# Editing a minibinder against a DUF7344 domain-containing protein

Our target is a DUF7344 domain-containing protein from Halobacteria.

Here is its sequence: MLDSSTLFDLLGERNRRRLLLLLCEEESVTVPDGLRTRGATAREDSGALGANPEDERGSDQLTLRLRHCHLPKLEEEGLVRWDREAGTVTRGPRFASVEPALELIAANPEKFPGDLL

And here is our starting binder: NALIELLMEYLRSALEEGNVFAFEFMYDLIDIKINAMEGRGKITEEEYEEVFAEKEELREEYRRRRSQ

Computed backbone of the complex, before any changes:
């Protein structure tokens, strides 16, 4: 049972959030390339949106964090299936349990309290 | 596109309210949606560029507020 606290913790990290949202639109996502923001340049591939973007380390660190932290965490929750050899990610057996919650958040973002700026 | 306009209003409101989760969620959702719509031919180049330009302007302001 994926409770709301766990879901919001998963959605708090940008790469996990983007991957889950991409899987709502696509049957598979290539990693790391499929997680990049399309119109952003290499300067915008870092983790958090608030981070300074001028470092060129993002690609290697993104790959490492995905392989060693984010993808294992999502696999453990049953949300994704990860084919390490192909470098592709698809929906896992529990993905259907969170998809309605993602839609609810998108339709009611003001109902989910955020940190103060 | 009516959906994109609604999502953009949520993004603007999240920035104004200082809601970190809502802003970051809506930014990534809009980015993913307009790219998917472009790939399916469901958004014009002009509409895509307008939405892209505004969401990036809001992201830059978000970054400034976070770094204060």
């Amino acid at each position: 049972m994926l409770d709301s606290s766990t879901l919001f913790d998963l959605l708090g990290e940008r790469n996990r959030r983007r991957l889950l949202l991409l899987l709502c639109e696509e049957e598979s996502v290539t990693v790391p390339d499929g997680l990049r923001t399309r119109g952003a340049t290499a300067r915008e591939d870092s983790g958090a949106l608030g981070a300074n973007p001028e470092d060129e380390r993002g690609s290697d660190q993104l790959t490492l964090r995905l392989r060693h932290c984010h993808l294992p965490k999502l696999e453990e929750e049953g949300l994704v299936r990860w084919d390490r050899e192909a470098g592709t990610v698809t929906r896992g057996p529990r993905f259907a349990s969170v998809e309605p919650a993602l839609e609810l958040i998108a339709a009611n973002p003001e109902k989910f309290p955020g940190d103060l700026l | 596109n009516a959906l994109i306009e609604l999502l953009m209003e949520y993004l603007r409101s999240a920035l104004e309210e200082g809601n970190v989760f809502a802003f970051e969620f809506m930014y990534d959702l809009i980015d993913i949606k307009i790219n998917a719509m472009e790939g399916r031919g469901k958004i014009t180049e002009e509409e895509y560029e307008e939405v892209f330009a505004e969401k990036e302007e809001l992201r830059e302001e978000y970054r400034r507020r976070r770094s204060q």

Every structure and binding outcome we discuss is a computer prediction, and none has been measured.

## 1. Y to W at position 10

We begin in the binder's first helix, changing Y to W at position 10. The tyrosine rests against target A107 and P109 and hydrogen-bonds to the backbone of A107.

As far as predicted binding goes, this edit is strongly detrimental, so the starting design remains our parent, the best design so far. W10 touches target A106, A107 and P109, but the hydrogen bond is gone. The larger, rigid ring probably cannot aim its donor at that backbone.

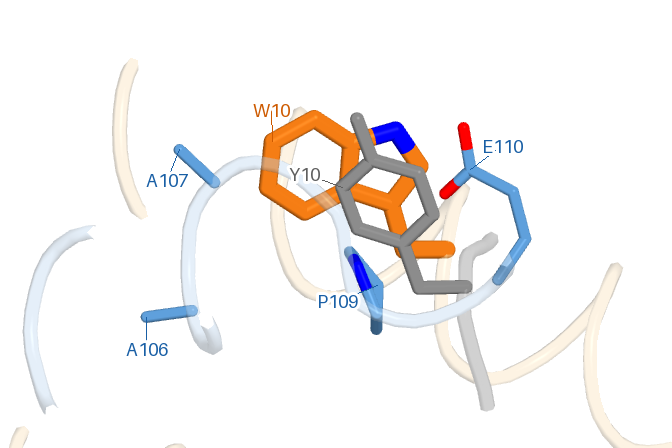
Y to W at position 10, with the old side chain gray, the new one orange, and target A106, A107, P109 and E110 blue. These views use one predicted model apiece and draw its polar contacts as dashes; the text follows the consensus of the predictions, so the two can differ.

## 2. G to L at position 18

In the binder loop that follows, we change G to L at position 18. The glycine only grazes target D115, L116 and L117.

The predicted outcome for engagement of the target is an improvement, and this variant becomes the parent. L18 itself makes no lasting contact. Elsewhere, binder F21 reaches target L117 and binder R40 pairs with target E26, while binder N35 leaves target R38. The benefit may be indirect, perhaps from a less flexible loop.

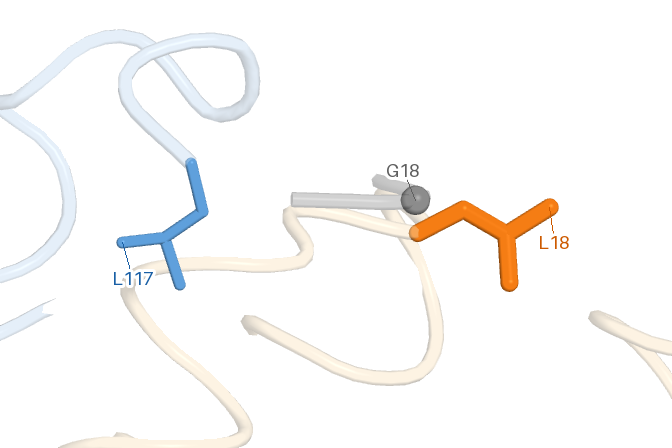
G to L at position 18, shown with target L117.

## 3. F to Y at position 21

Now we enter the second helix, with F to Y at position 21. The phenylalanine nestles among target F8, L11, I105, F112, G114 and L117.

The modeled complex suggests that this edit greatly loosens binding, and we keep the parent. Y21 touches only target F112 and P113. All we have added is a hydroxyl, but burying a polar group in such a greasy pocket is likely costly.

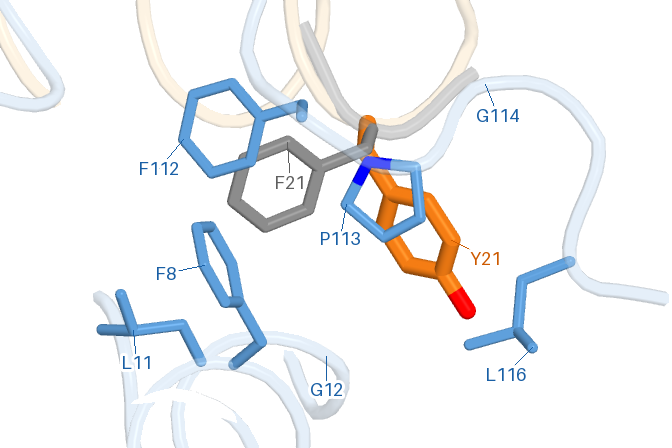
F to Y at position 21, with target residues including F8, L11, F112 and P113.

## 4. F to I at position 25

One turn along, we change F to I at position 25. Here the ring lies against target R17, L21, I105 and A106.

Applied to the parent, the edit is predicted to disfavor binding, so we leave it behind. I25 keeps target R17 and I105 but loses L21 and A106, and binder Y10 and M26 both slip off target P109. A shorter, branched side chain seems unable to cover the same surface as the ring.

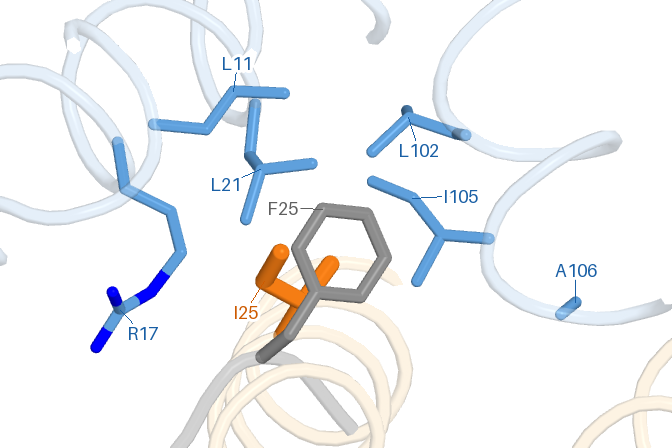
F to I at position 25, with target residues including R17, L21, I105 and A106.

## 5. N to W at position 19 and F to V at position 21

This variant combines N to W at position 19, in the loop, with F to V at position 21. Binder N19 hydrogen-bonds to the backbone of target F112, and binder F21 fills the hydrophobic pocket beside it.

For predicted binding, the pair is severely detrimental, and the parent stands. The variant cannot be placed reliably on the target, so we have no new contacts to read. A lost hydrogen bond and an underfilled pocket are both plausible causes, and we cannot separate them.

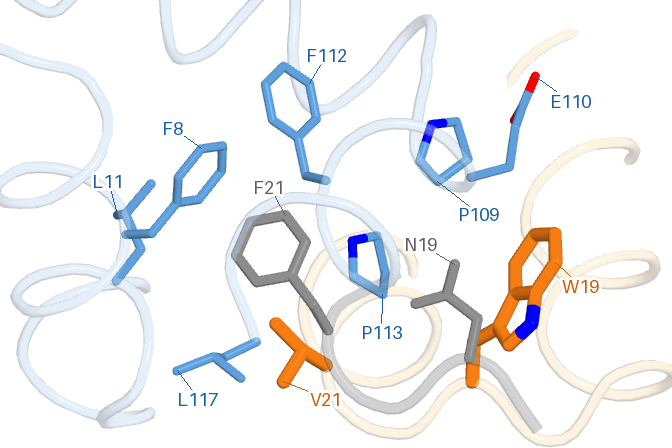
N to W at position 19 and F to V at position 21, with target residues including F8, L11, F112 and L117.

## 6. F to M at position 25

Let's return to the ring that touches target R17, L21, I105 and A106, and change F to M at position 25. Methionine is hydrophobic, unbranched and flexible.

The computed outcome is a large loss of engagement, and we discard the edit. Like isoleucine, M25 holds only target R17 and I105, and binder Y10 and M26 again lose target P109. Being hydrophobic is apparently not enough here, and the broad, flat shape probably matters.

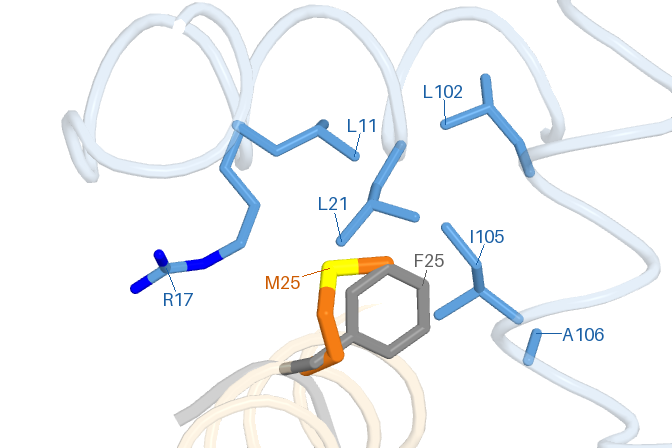
F to M at position 25, with target residues including R17, L21, I105 and A106.

## 7. A to D at position 36

Farther down the second helix, we change A to D at position 36. The alanine's methyl group sits against target E25.

The modeling suggests much looser binding than the parent's, so the alanine stays. No dependable bound arrangement emerges. The likely trouble is that we have put one negative charge right beside another.

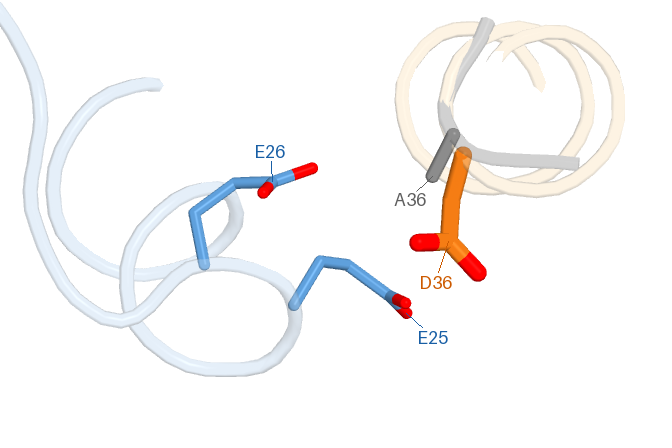
A to D at position 36, laid onto the parent's pose beside target E25 and E26.

## 8. K to N at position 33

Next comes K to N at position 33, a turn back on the same helix. The lysine lies along target E25 and forms a salt bridge with it.

Applied to the parent, this edit heavily disfavors predicted binding, and we drop it. The binder's placement is again uncertain. Asparagine is short and neutral, so it presumably gives up both the reach and the attraction to target E25.

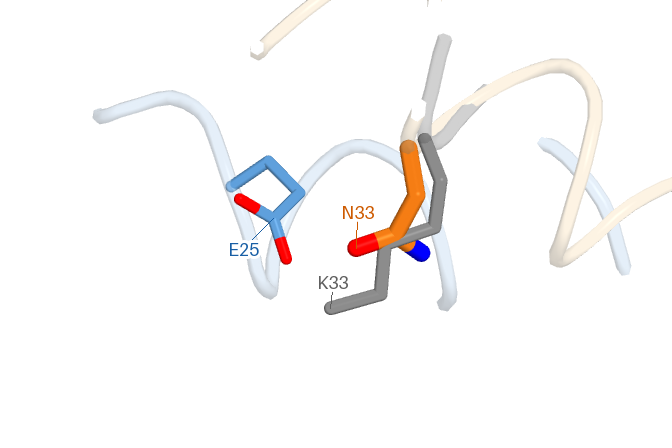
K to N at position 33, shown with target E25.

## 9. D to E at position 28

In the middle of the second helix, we change D to E at position 28. The aspartate forms salt bridges with target R14, R17 and R18.

As far as binding goes, the edit is predicted to be highly detrimental, and the parent is unchanged. We get no trustworthy complex to inspect. Since the charge is the same, the extra methylene may fit the arginine cluster poorly, at least in this parent.

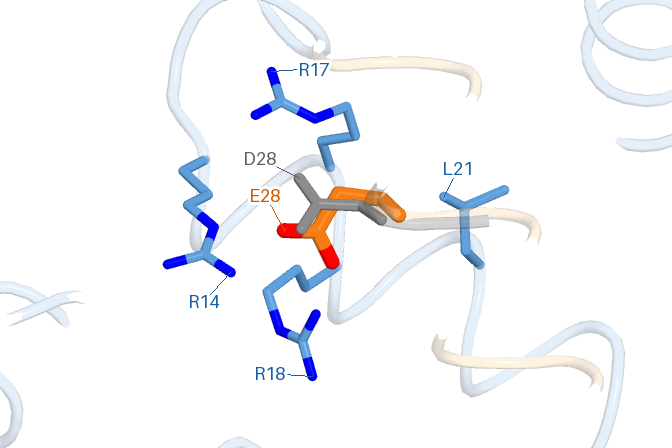
D to E at position 28, laid onto the parent's pose with target R14, R17, R18 and L21.

## 10. Y to R at position 10

Back in the first helix, we change Y to R at position 10. Recall that the tyrosine touches target A107 and P109, with a hydrogen bond to the A107 backbone.

The predicted outcome is improved engagement, and we carry this edit forward. R10 keeps both neighbors and hydrogen-bonds to the backbone of target A106 instead. Binder M26 also reaches target A106, and binder F21 gains a backbone-to-backbone hydrogen bond with target G114. Unlike tryptophan, flexible arginine can probably bring its donors to wherever a carbonyl lies.

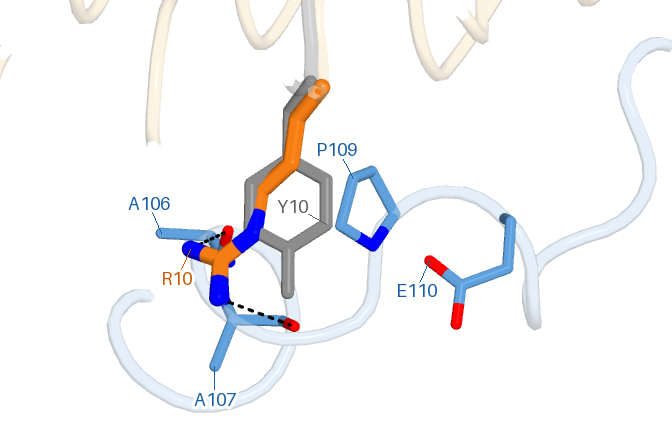
Y to R at position 10, with target A106, A107, P109 and E110.

## 11. L to Y at position 29 and R to Y at position 59

Here we pair L to Y at position 29 with R to Y at position 59. Binder L29, in the second helix, touches target L21 and A106. Binder R59, in the third, sits near target R14, another positive charge.

The modeled complex suggests that the pair tightens binding, giving us a new parent. Y29 keeps the leucine's contacts and adds a hydrogen bond to target E103. Y59 settles against target A40 and T41 and hydrogen-bonds to S46. Binder Y27 also engages target A40 and T41, while binder E24 switches from target R17 to R14. New contacts and relief of repulsion may both help, but neither edit can take the credit alone.

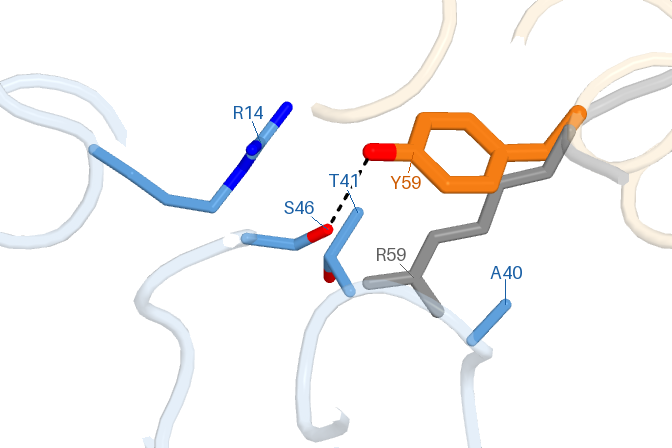
R to Y at position 59, with target R14, A40, T41 and S46.

## 12. D to E at position 28

On this new parent, we repeat D to E at position 28. The aspartate still pairs with target R14, R17 and R18.

Applied here, the edit is roughly binding-neutral in the prediction, and we keep the aspartate. E28 retains only the salt bridge to target R18, and it leans on target L21. So the same edit can fare very differently in different parents. Perhaps the contacts just gained hold the binder in place despite an imperfect fit.

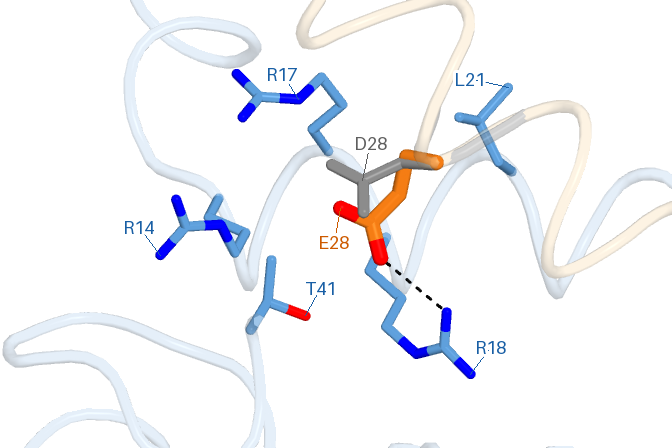
D to E at position 28, with target R14, R17, R18, L21 and T41.

## 13. E to F at position 60

In the third helix, we change E to F at position 60. The glutamate forms a salt bridge with target R43.

For predicted binding, this edit is about neutral, so the parent stays. F60 rests on target A40 instead, and that packing may roughly repay the lost charge pair.

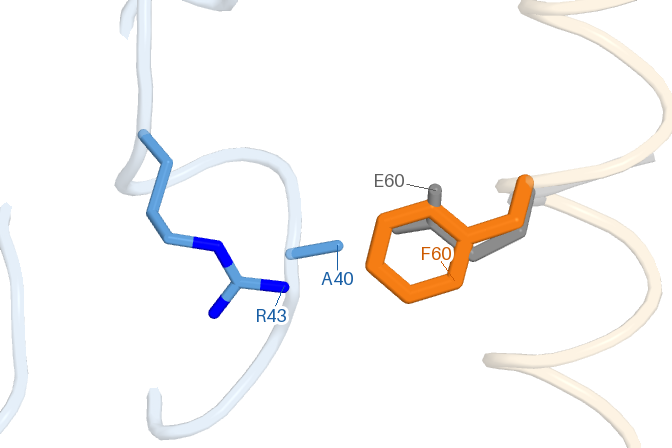
E to F at position 60, with target A40 and R43.

## 14. I to V at position 32

Now consider I to V at position 32, in the second helix. The isoleucine sits against target R18, L21 and L22.

The computed outcome is essentially no change in engagement, and we keep the isoleucine. V32 loses target R18 but still meets both leucines, which may be the contacts that matter here.

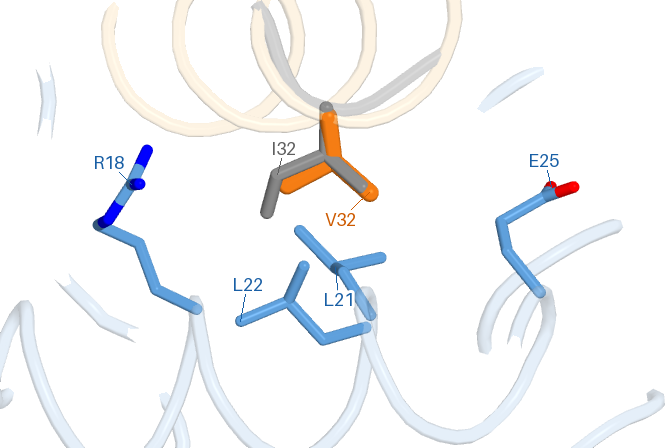
I to V at position 32, with target R18, L21, L22 and E25.

## 15. D to E at position 31 and E to L at position 49

This variant joins D to E at position 31 with E to L at position 49. Binder D31, in the second helix, pairs with target R18 and hydrogen-bonds to T37. Binder E49, in the third, pairs with target R38.

The modeled complex suggests little change in binding, and neither edit is carried forward. E31 preserves both interactions, while L49 finds no stable partner. The salt bridge to target R38 looks dispensable, at least in this combination.

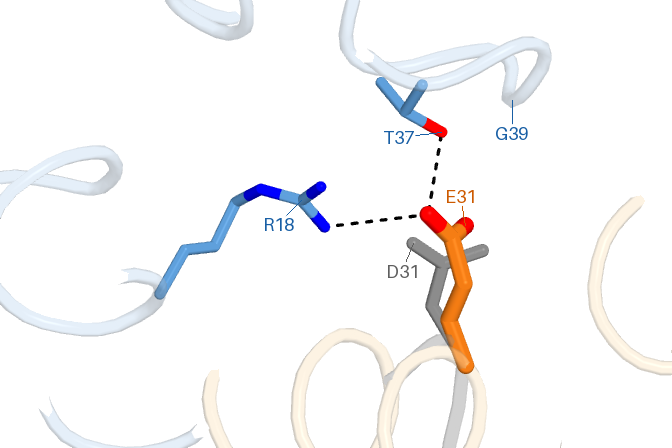
D to E at position 31, with target R18, T37 and G39.

## 16. Y to Q at position 29

Next we change Y to Q at position 29. The tyrosine spans target L21, E103 and A106 and hydrogen-bonds to E103.

Applied to the parent, this edit is expected to disfavor binding, so the tyrosine stays. Q29 merely brushes target L21 and A106, and binder F25 loses target L102. This site likely needs the hydrophobic surface that both leucine and tyrosine supply.

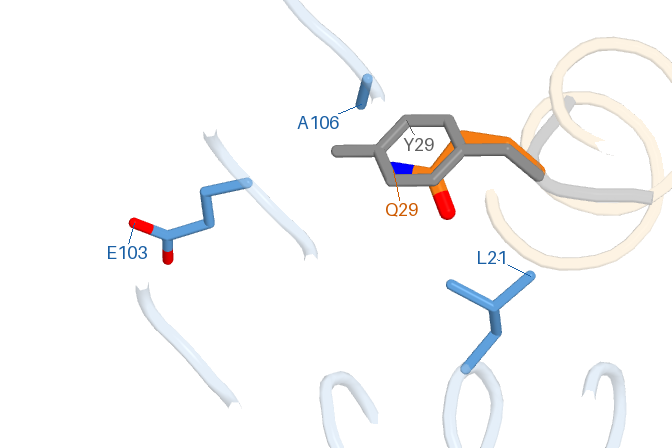
Y to Q at position 29, with target L21, E103 and A106.

## 17. M to L at position 26 and D to Q at position 28

Staying in the second helix, we combine M to L at position 26 with D to Q at position 28. Binder M26 touches target A106 and P109, and binder D28 pairs with target R14, R17 and R18.

As far as predicted binding goes, the combination is very detrimental, and we retain the parent. The variant has no well-defined position on the target. Removing the charge that faces the arginines is a reasonable suspect, though the leucine could contribute too.

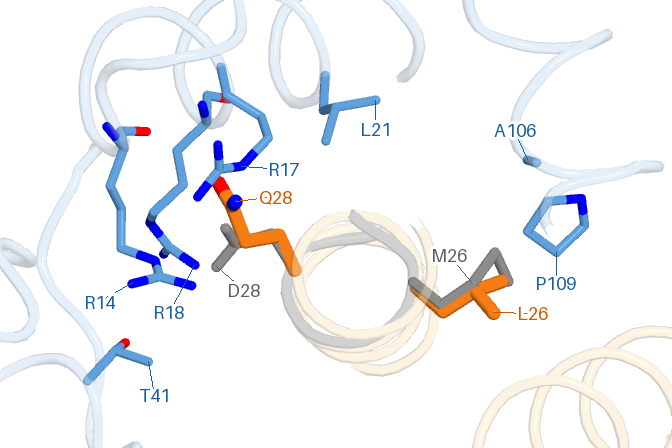
M to L at position 26 and D to Q at position 28, laid onto the parent's pose with target residues including R14, R17, R18, A106 and P109.

## What this target wants from a binder

Our best design is variant 11, predicted to bind far better than the start. It carries Y to R at position 10, G to L at position 18, L to Y at position 29 and R to Y at position 59.

Here is its sequence: NALIELLMERLRSALEELNVFAFEFMYDYIDIKINAMEGRGKITEEEYEEVFAEKEELYEEYRRRRSQ

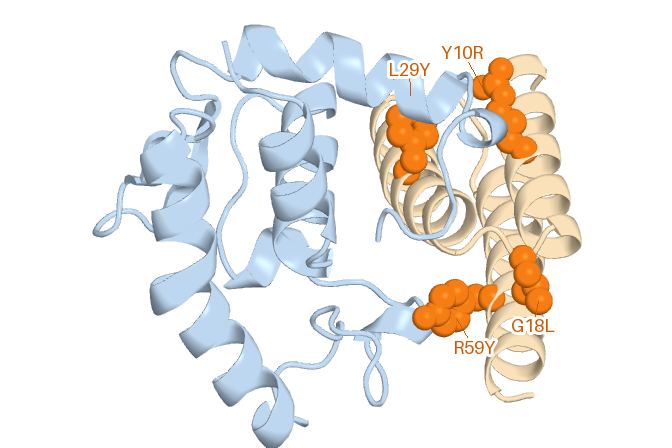
The whole final complex, with the target pale blue, the binder pale orange, and side chains that differ from the start as orange spheres.

So what should we take away? The predictions favor a second helix that lays aromatic rings on the target's hydrophobic surface. Binder F21 fills the pocket around target F8 and F112, binder F25 covers target L21 and I105, and binder Y29 combines packing with a hydrogen bond to target E103.

Around that core, they favor matched charges: binder D28 facing target R14, R17 and R18, and binder K33, with a small, neutral A36, facing target E25. At the edges, the preferred binder has a flexible hydrogen-bond donor at 10, leucine in the loop at 18, and tyrosine at 59, which we have seen only alongside an edit at 29. Binder positions 31, 32, 49 and 60 tolerate the edits tried.

Finally, the predictions steer us away from a hydroxyl at binder position 21, from losing the ring at 25, from glutamine at 29, and from removing the positive charge at 33 or adding a negative one at 36. At 28 they favor keeping aspartate, since glutamate is tolerated in one parent and very costly in another.